# Side-chain replacements in a minibinder for a methyltransferase

The target is methylated-DNA--protein-cysteine methyltransferase from Rhodospirillales.

Target sequence: MNAPLARLTLNSPVGPLTLTAQDGAICAVRFAQSGPDNSDNPVLQEAAKQIFSYFARELKQFDLPLNLRGSDHNLAVWQEMLTIPYGETLTYGDIAQRIGSNPRAVGTACGANPIPLIVPCHRVIGKDGTLVGFSGGDGKKTKARLLDHEAPTLPLLAGL

Starting binder: MSEREEIIAIITQQIKIVQFIQEKLEKVVKKILRELLKIKRYLKKKGDESAEDVEKLMKKIEKEYLETRIMLEKMEVALIKKYHFYQRLQ

Structure prediction before any mutation:
Amino acid sequence: MNAPLARLTLNSPVGPLTLTAQDGAICAVRFAQSGPDNSDNPVLQEAAKQIFSYFARELKQFDLPLNLRGSDHNLAVWQEMLTIPYGETLTYGDIAQRIGSNPRAVGTACGANPIPLIVPCHRVIGKDGTLVGFSGGDGKKTKARLLDHEAPTLPLLAGL
Amino acid sequence: MSEREEIIAIITQQIKIVQFIQEKLEKVVKKILRELLKIKRYLKKKGDESAEDVEKLMKKIEKEYLETRIMLEKMEVALIKKYHFYQRLQ
Repeated sequence: MNAPLARLTLNSPVGPLTLTAQDGAICAVRFAQSGPDNSDNPVLQEAAKQIFSYFARELKQFDLPLNLRGSDHNLAVWQEMLTIPYGETLTYGDIAQRIGSNPRAVGTACGANPIPLIVPCHRVIGKDGTLVGFSGGDGKKTKARLLDHEAPTLPLLAGL
Repeated sequence: MSEREEIIAIITQQIKIVQFIQEKLEKVVKKILRELLKIKRYLKKKGDESAEDVEKLMKKIEKEYLETRIMLEKMEVALIKKYHFYQRLQ
């Protein structure tokens, strides 16, 4: 028997975020509005607190219970993502080498990430800096915003 | 409209104002830096040492922009937190 899902939608600098929890753990994040909030769930309230601290540049590492479900390969990729420090990146090839996979399969796993932001798929990029494989509606734009938040550059002078 | 709803509406407008200022600031600084870059390139082509002074000015502007941008982002988050505080009041 599955425990009921709890949801909480937050406004954020990257737009609305909808958090989903089950059995006391975060199981999904979506970059979308998902209707009215229906929970005072404690893990969702803690997640909201940490997300606000992240965007206020006061938190660099999330400490939340996560309920990640997937193939052994997907789980291995997501675990490697969790090791990437705030403001740093790895390539798909870097992760592939670490877990004995290939970059294309890693990219697919990154796109299947059910908990973006907290499991930091935005920190995985292409070899030449390309942005692919981010879950969410406007994936590349949101990924670019999160990377810029963590390691701000003046984009006005970049790529001259 | 309840007092709570009125407060939420005010906070919502404050968030929109901060977001507008963020967008406007980026556009203005981008335009200024592009014009300064043109001036720097011209001076460098002429062998004019003042190109170095323009470079220093561009770096100073970049620093001020980043500091101001960070401040505005923190204000936006604080307002969003306040919005959710009032939204959750019974």

All structures and outcomes here come from computational prediction, and none has been confirmed by experiment.

## 1. Leucine 66 to valine

Changing leucine 66 to valine in the binder's second helix makes little difference to the calculation. Both side chains rest against target Pro152, so the smaller one appears sufficient. The starting design remains the baseline, the best design so far, on which each mutant is built.

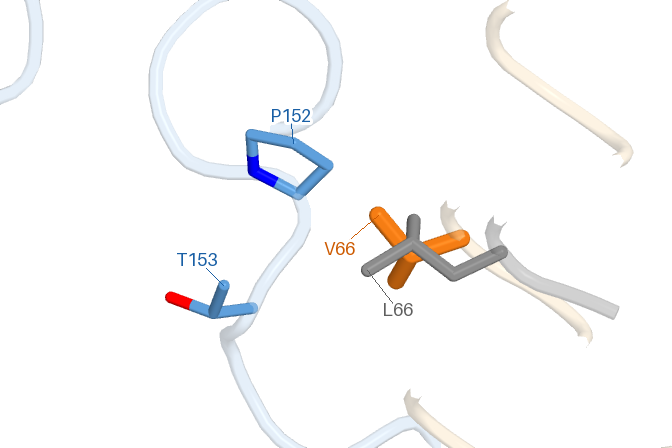
Leucine 66 to valine, with the old side chain gray, the new one orange, and target Pro152 and Thr153 blue. In every panel, a dashed line is a polar contact in that particular model; the text counts only contacts that most of the models share.

## 2. Isoleucine 80 to valine

The calculation disfavors isoleucine 80 to valine, also in the second helix. Binder Ile80 lies against target Asn11, Ser12, Pro13 and Phe52, whereas the mutant cannot be placed reliably. Valine is one carbon smaller and may fill this site too loosely, so Ile80 stays.

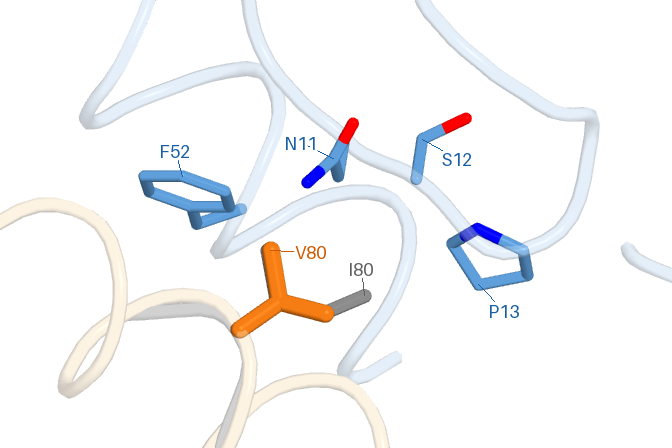
Isoleucine 80 to valine beside target Asn11, Ser12, Pro13 and Phe52.

## 3. Leucine 37 to isoleucine, glutamate 73 to tryptophan

With leucine 37 to isoleucine and glutamate 73 to tryptophan, the mutant is far less likely to bind, by the model. In the baseline, first-helix Leu37 has no consistent partner, while second-helix Glu73 forms a salt bridge with target Arg57. Losing that charge pair is a plausible cause, but the mutant's pose is uncertain and the two effects cannot be separated. Both replacements are dropped.

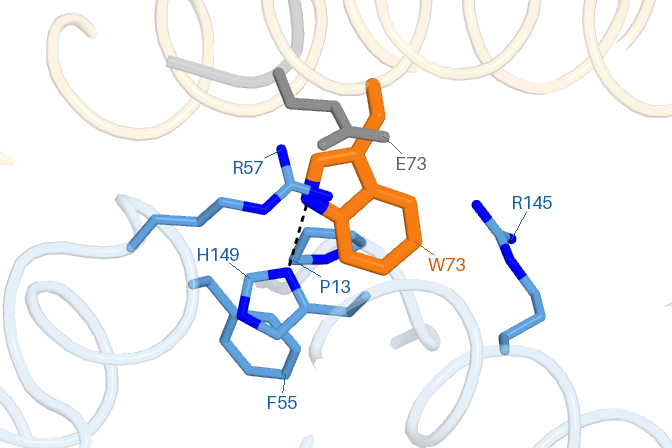
Glutamate 73 to tryptophan among target Pro13, Phe55, Arg57, Arg145 and His149.

## 4. Lysine 74 to serine, glutamate 76 to leucine

Two second-helix replacements, lysine 74 to serine and glutamate 76 to leucine, leave the prediction about level. Binder Lys74 only grazes target Ala56, and serine makes no lasting contact. Binder residue 76 loosens its contact with target Pro13, and binder Val77 loses target Phe52. These losses seem tolerable together, and the baseline stands.

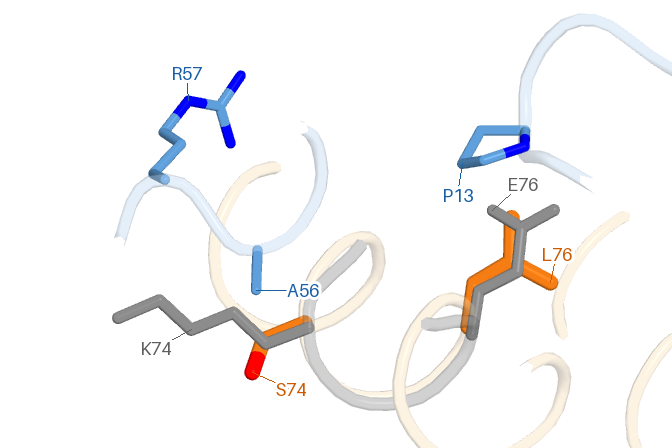
Lysine 74 to serine and glutamate 76 to leucine, with target Pro13, Ala56 and Arg57.

## 5. Valine 77 to glutamate

Valine 77 to glutamate is strongly disfavored by the calculation and is discarded. From the binder's second helix, Val77 nestles against Phe52, Phe55 and Ala56 on a helical stretch of the target. The mutant finds no dependable placement, probably because burying a carboxylate on this nonpolar patch strips away its water without supplying a partner.

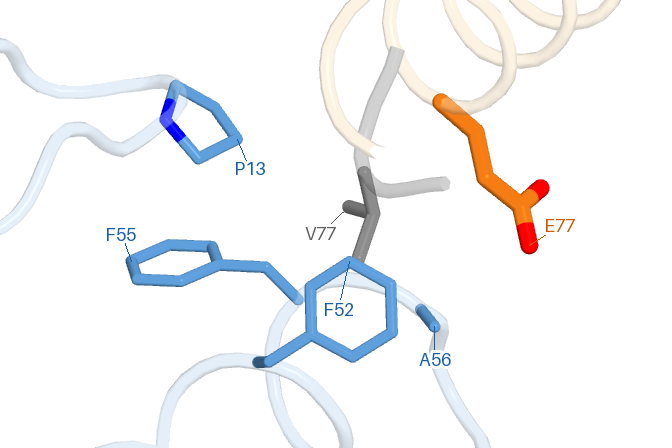
Valine 77 to glutamate near target Pro13, Phe52, Phe55 and Ala56.

## 6. Lysine 30 to histidine, isoleucine 80 to valine

By the model, combining lysine 30 to histidine with isoleucine 80 to valine makes binding much less likely. Lys30, in the binder's first helix, leans on target Leu156, and binder Ile80 covers the site around target Pro13. The mutant's contacts cannot be assigned with confidence. Since Val80 alone costs less, histidine seems to add harm in this combination. Neither is kept.

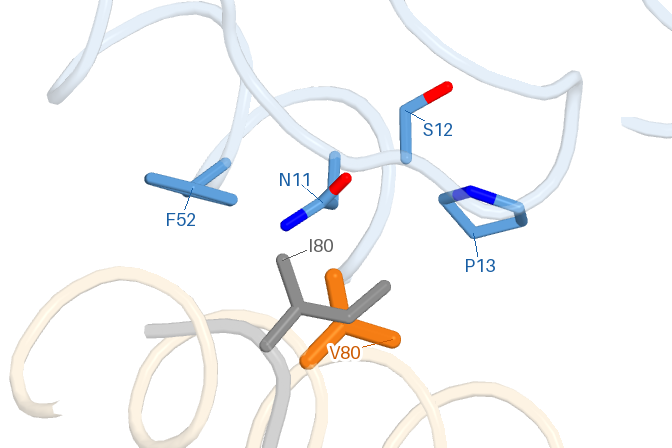
Isoleucine 80 to valine in the double mutant, with target Asn11, Ser12, Pro13 and Phe52.

## 7. Glutamate 26 to serine, valine 77 to glutamate

Pairing glutamate 26 to serine with valine 77 to glutamate is heavily disfavored by the calculation. The binder's first-helix Glu26 merely brushes target Pro155, while its Val77 occupies the nonpolar patch. Again no reliable pose emerges. Glu77 alone causes a large drop, and Ser26 does not rescue it, so the baseline holds.

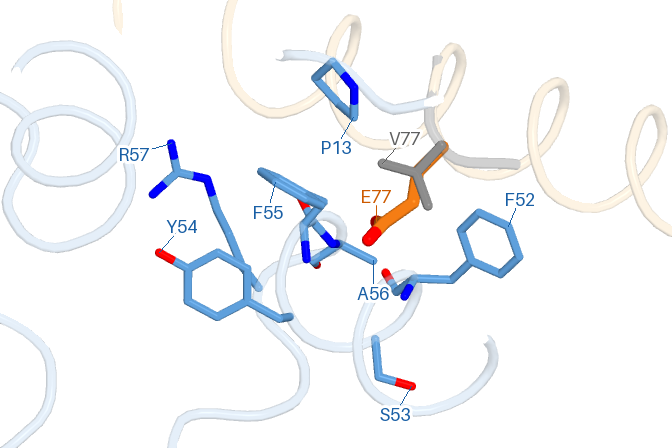
Valine 77 to glutamate, with the mutant laid onto the baseline pose near target Pro13, Phe52, Phe55 and Ala56.

## 8. Arginine 69 to tryptophan

Changing arginine 69 to tryptophan leaves the binder far less likely to bind, by the model. In the second helix, Arg69 forms a salt bridge with target Asp148, although it also sits near the positive charge of target Arg57. Tryptophan gives no trustworthy pose, suggesting that the lost bridge or the bulky ring outweighs any relief from repulsion. Arginine is retained.

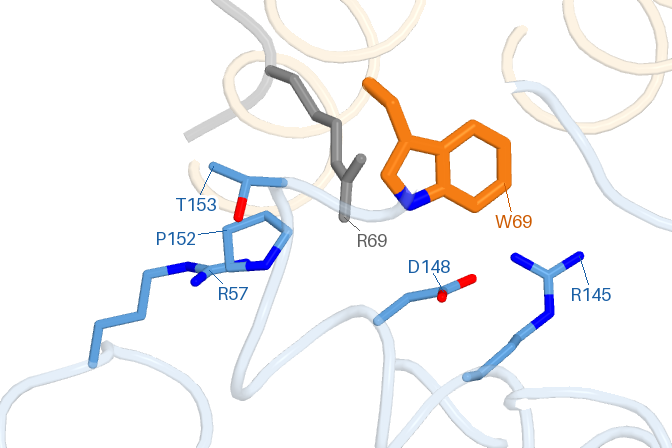
Arginine 69 to tryptophan amid target Arg57, Arg145, Asp148, Pro152 and Thr153.

## 9. Lysine 30 to tyrosine, lysine 40 to tyrosine

Together, lysine 30 to tyrosine and lysine 40 to tyrosine, both in the first helix, are strongly favored by the calculation. Binder Tyr30 keeps the contact with target Leu156 and adds Leu154. Binder Tyr40 reaches target Leu160, where lysine had no stable partner. Aromatic rings plausibly cover this leucine-rich loop better than flexible, charged chains do.

Elsewhere, binder Arg34, Glu62 and Val77 gain contacts with target Leu156, Leu157 and Pro13, respectively. Binder Leu33 loses target Leu156, and binder Arg69 no longer crowds the like charge of target Arg57. Neither tyrosine can be credited alone, and both enter the new baseline.

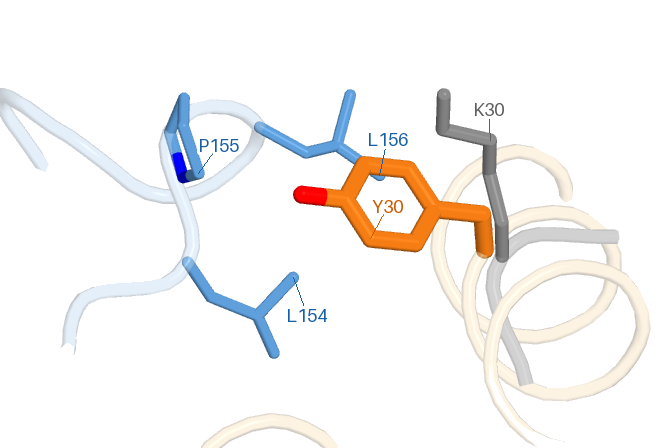
Lysine 30 to tyrosine alongside target Leu154, Pro155 and Leu156.

## 10. Lysine 81 to methionine

The calculation is essentially indifferent to lysine 81 to methionine in the second helix. Either residue lies against target Phe52, suggesting that lysine's hydrocarbon stem already supplies what methionine offers. The baseline keeps Lys81.

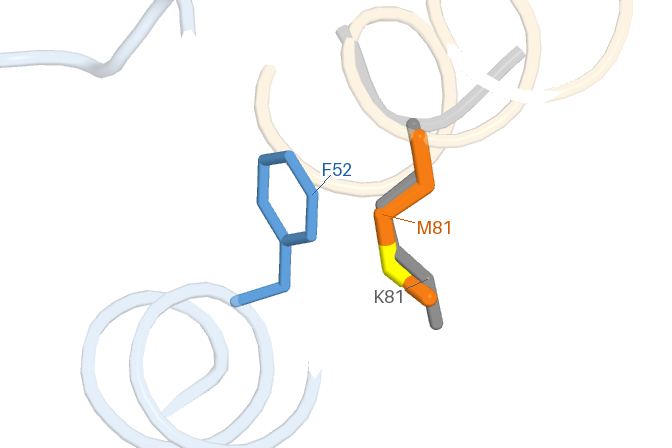
Lysine 81 to methionine next to target Phe52.

## 11. Tyrosine 83 to glutamine

Tyrosine 83 to glutamine, late in the second helix, makes the mutant more likely to bind, by the model. Tyrosine only skims target Asn11, whereas glutamine forms a hydrogen bond with this strand residue. A flexible amide that can both donate and accept hydrogen bonds probably suits asparagine better. Gln83 joins the baseline.

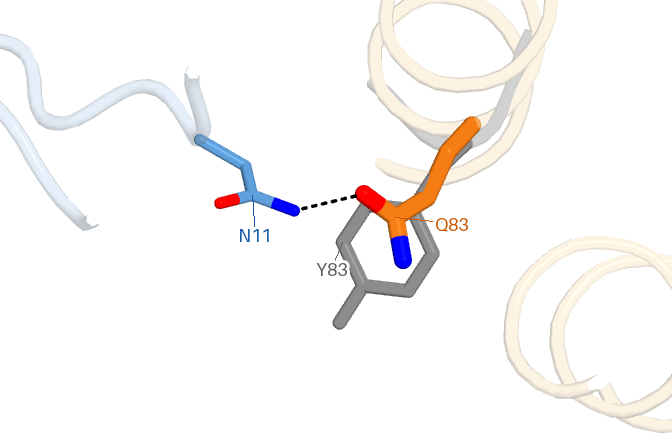
Tyrosine 83 to glutamine beside target Asn11.

## 12. Isoleucine 15 to glutamine

With isoleucine 15 to glutamine in the first helix, binding is about as likely as before, by the model. Neither side chain engages the target consistently. Binder Leu66 and Lys74 lose their contacts with target Pro152 and Arg57, respectively, at no evident cost. The replacement is not carried forward.

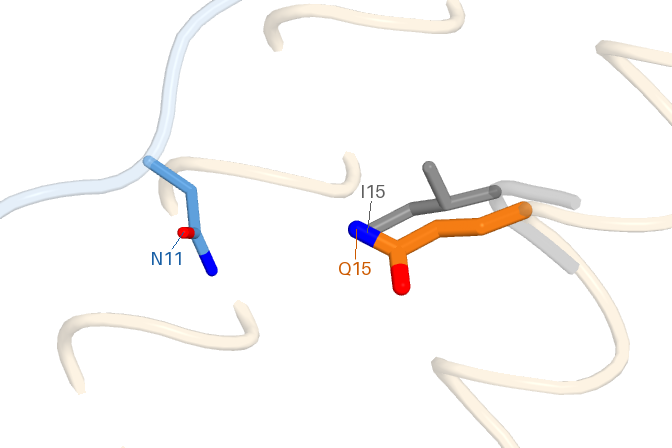
Isoleucine 15 to glutamine, shown with target Asn11.

## 13. Glutamate 73 to tyrosine

Glutamate 73 to tyrosine is sharply disfavored by the calculation. The ring settles against target Pro13, Phe55 and His149 and removes a close approach to the like charge of target Asp148, but the salt bridge to target Arg57 disappears. Binder Arg34 and Lys74 also lose target Leu156 and Arg57, respectively. Consistent with the mutant containing Trp73, the charge pair seems worth more than aromatic packing, and Glu73 stays.

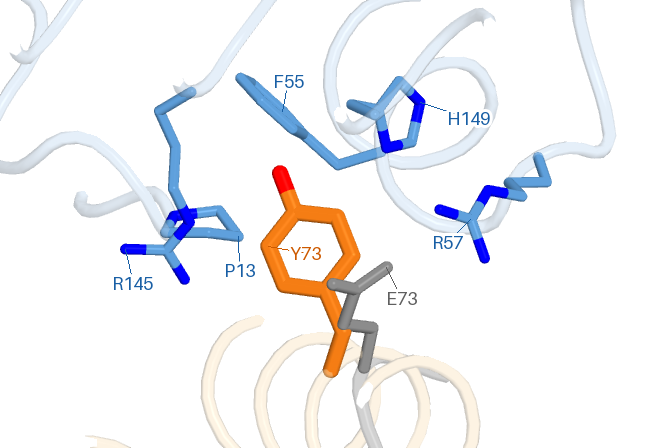
Glutamate 73 to tyrosine among target Pro13, Phe55, Arg57, Arg145 and His149.

## 14. Lysine 59 to leucine, glutamate 62 to tryptophan

Lysine 59 to leucine with glutamate 62 to tryptophan, both in the second helix, is neither favored nor disfavored by the calculation. Binder residue 59 shifts its glancing contact from target Leu160 to Leu157. Binder Trp62 retains target Leu154 and trades Leu157 for Pro152 and Thr153.

Binder Arg69 and Lys74 gain hydrogen bonds to the target backbone at Asp148 and Ala56, but Arg69 again approaches target Arg57, and binder Tyr30, Leu33 and Tyr65 lose contacts along the leucine-rich loop. Gains and losses may cancel, and the baseline is unchanged.

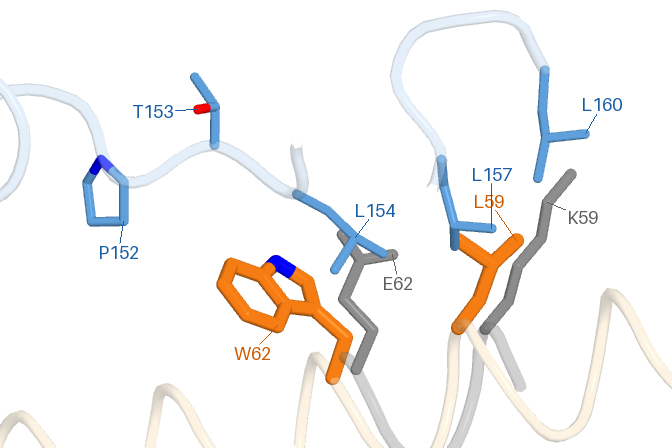
Lysine 59 to leucine and glutamate 62 to tryptophan, with target Pro152, Thr153, Leu154, Leu157 and Leu160.

## 15. Isoleucine 80 to leucine

Isoleucine 80 to leucine is favored by the calculation and is adopted. Leucine still meets target Asn11, Ser12 and Pro13 but gives up Phe52. Binder Leu66 loses target Pro152, and binder Glu73 is no longer close to the negative charge of target Asp148. Leucine keeps the bulk that valine lacks and branches farther from the backbone, which may ease the fit, though the contacts do not clearly explain the gain.

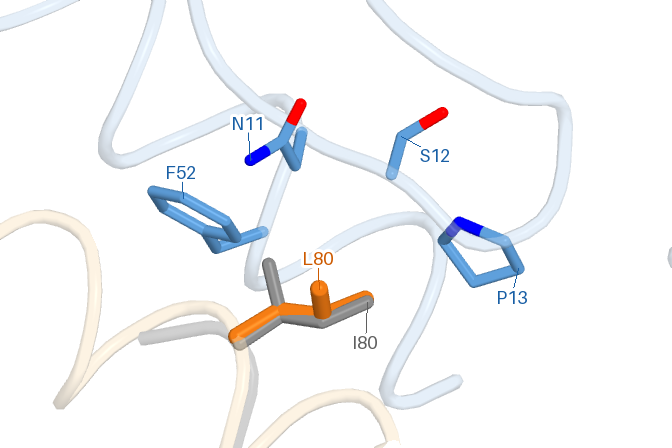
Isoleucine 80 to leucine beside target Asn11, Ser12, Pro13 and Phe52.

## What this target wants from a binder

The best design carries Tyr30, Tyr40, Leu80 and Gln83 and is far more likely to bind than the starting design, by the model, with a confidently predicted interface.

Final binder: MSEREEIIAIITQQIKIVQFIQEKLEKVVYKILRELLKIYRYLKKKGDESAEDVEKLMKKIEKEYLETRIMLEKMEVALLKKQHFYQRLQ

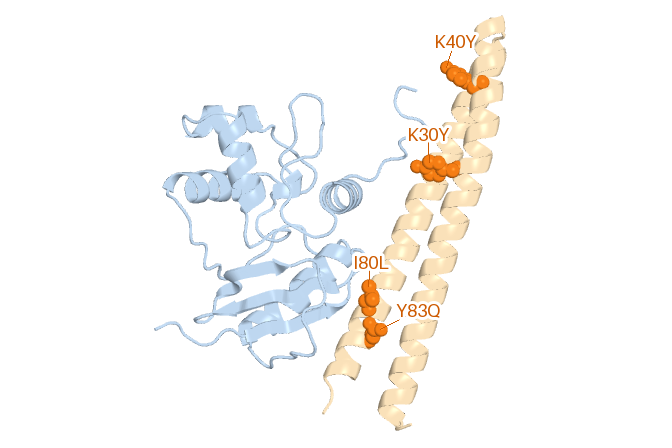
The whole final complex, with the target pale blue, the binder pale orange, and side chains that differ from the start as orange spheres.

The predictions favor broad nonpolar cover for the target loop bearing Leu154, Leu156, Leu157 and Leu160. Binder Tyr30 and Tyr40, tested only as a pair, provide it alongside Leu33, Leu37, Met58 and Tyr65.

Along the second helix, they favor complementary charges: binder Arg69 for target Asp148, and binder Glu73 for target Arg57. Farther on, they prefer a small nonpolar residue at binder position 77 against target Phe52, Phe55 and Ala56, leucine at 80 beside target Pro13, and a hydrogen-bonding glutamine at 83 for target Asn11. Binder His84 and Arg88, neither of them varied, extend the modelled interface to target Leu8, Leu10 and Asp40.

The replacements tried at binder positions 15, 59, 62, 66, 74, 76 and 81 change little. The calculation argues against aromatic rings in place of the salt bridges at 69 and 73, a negative charge at 77, and the shorter valine at 80, especially together with histidine at 30.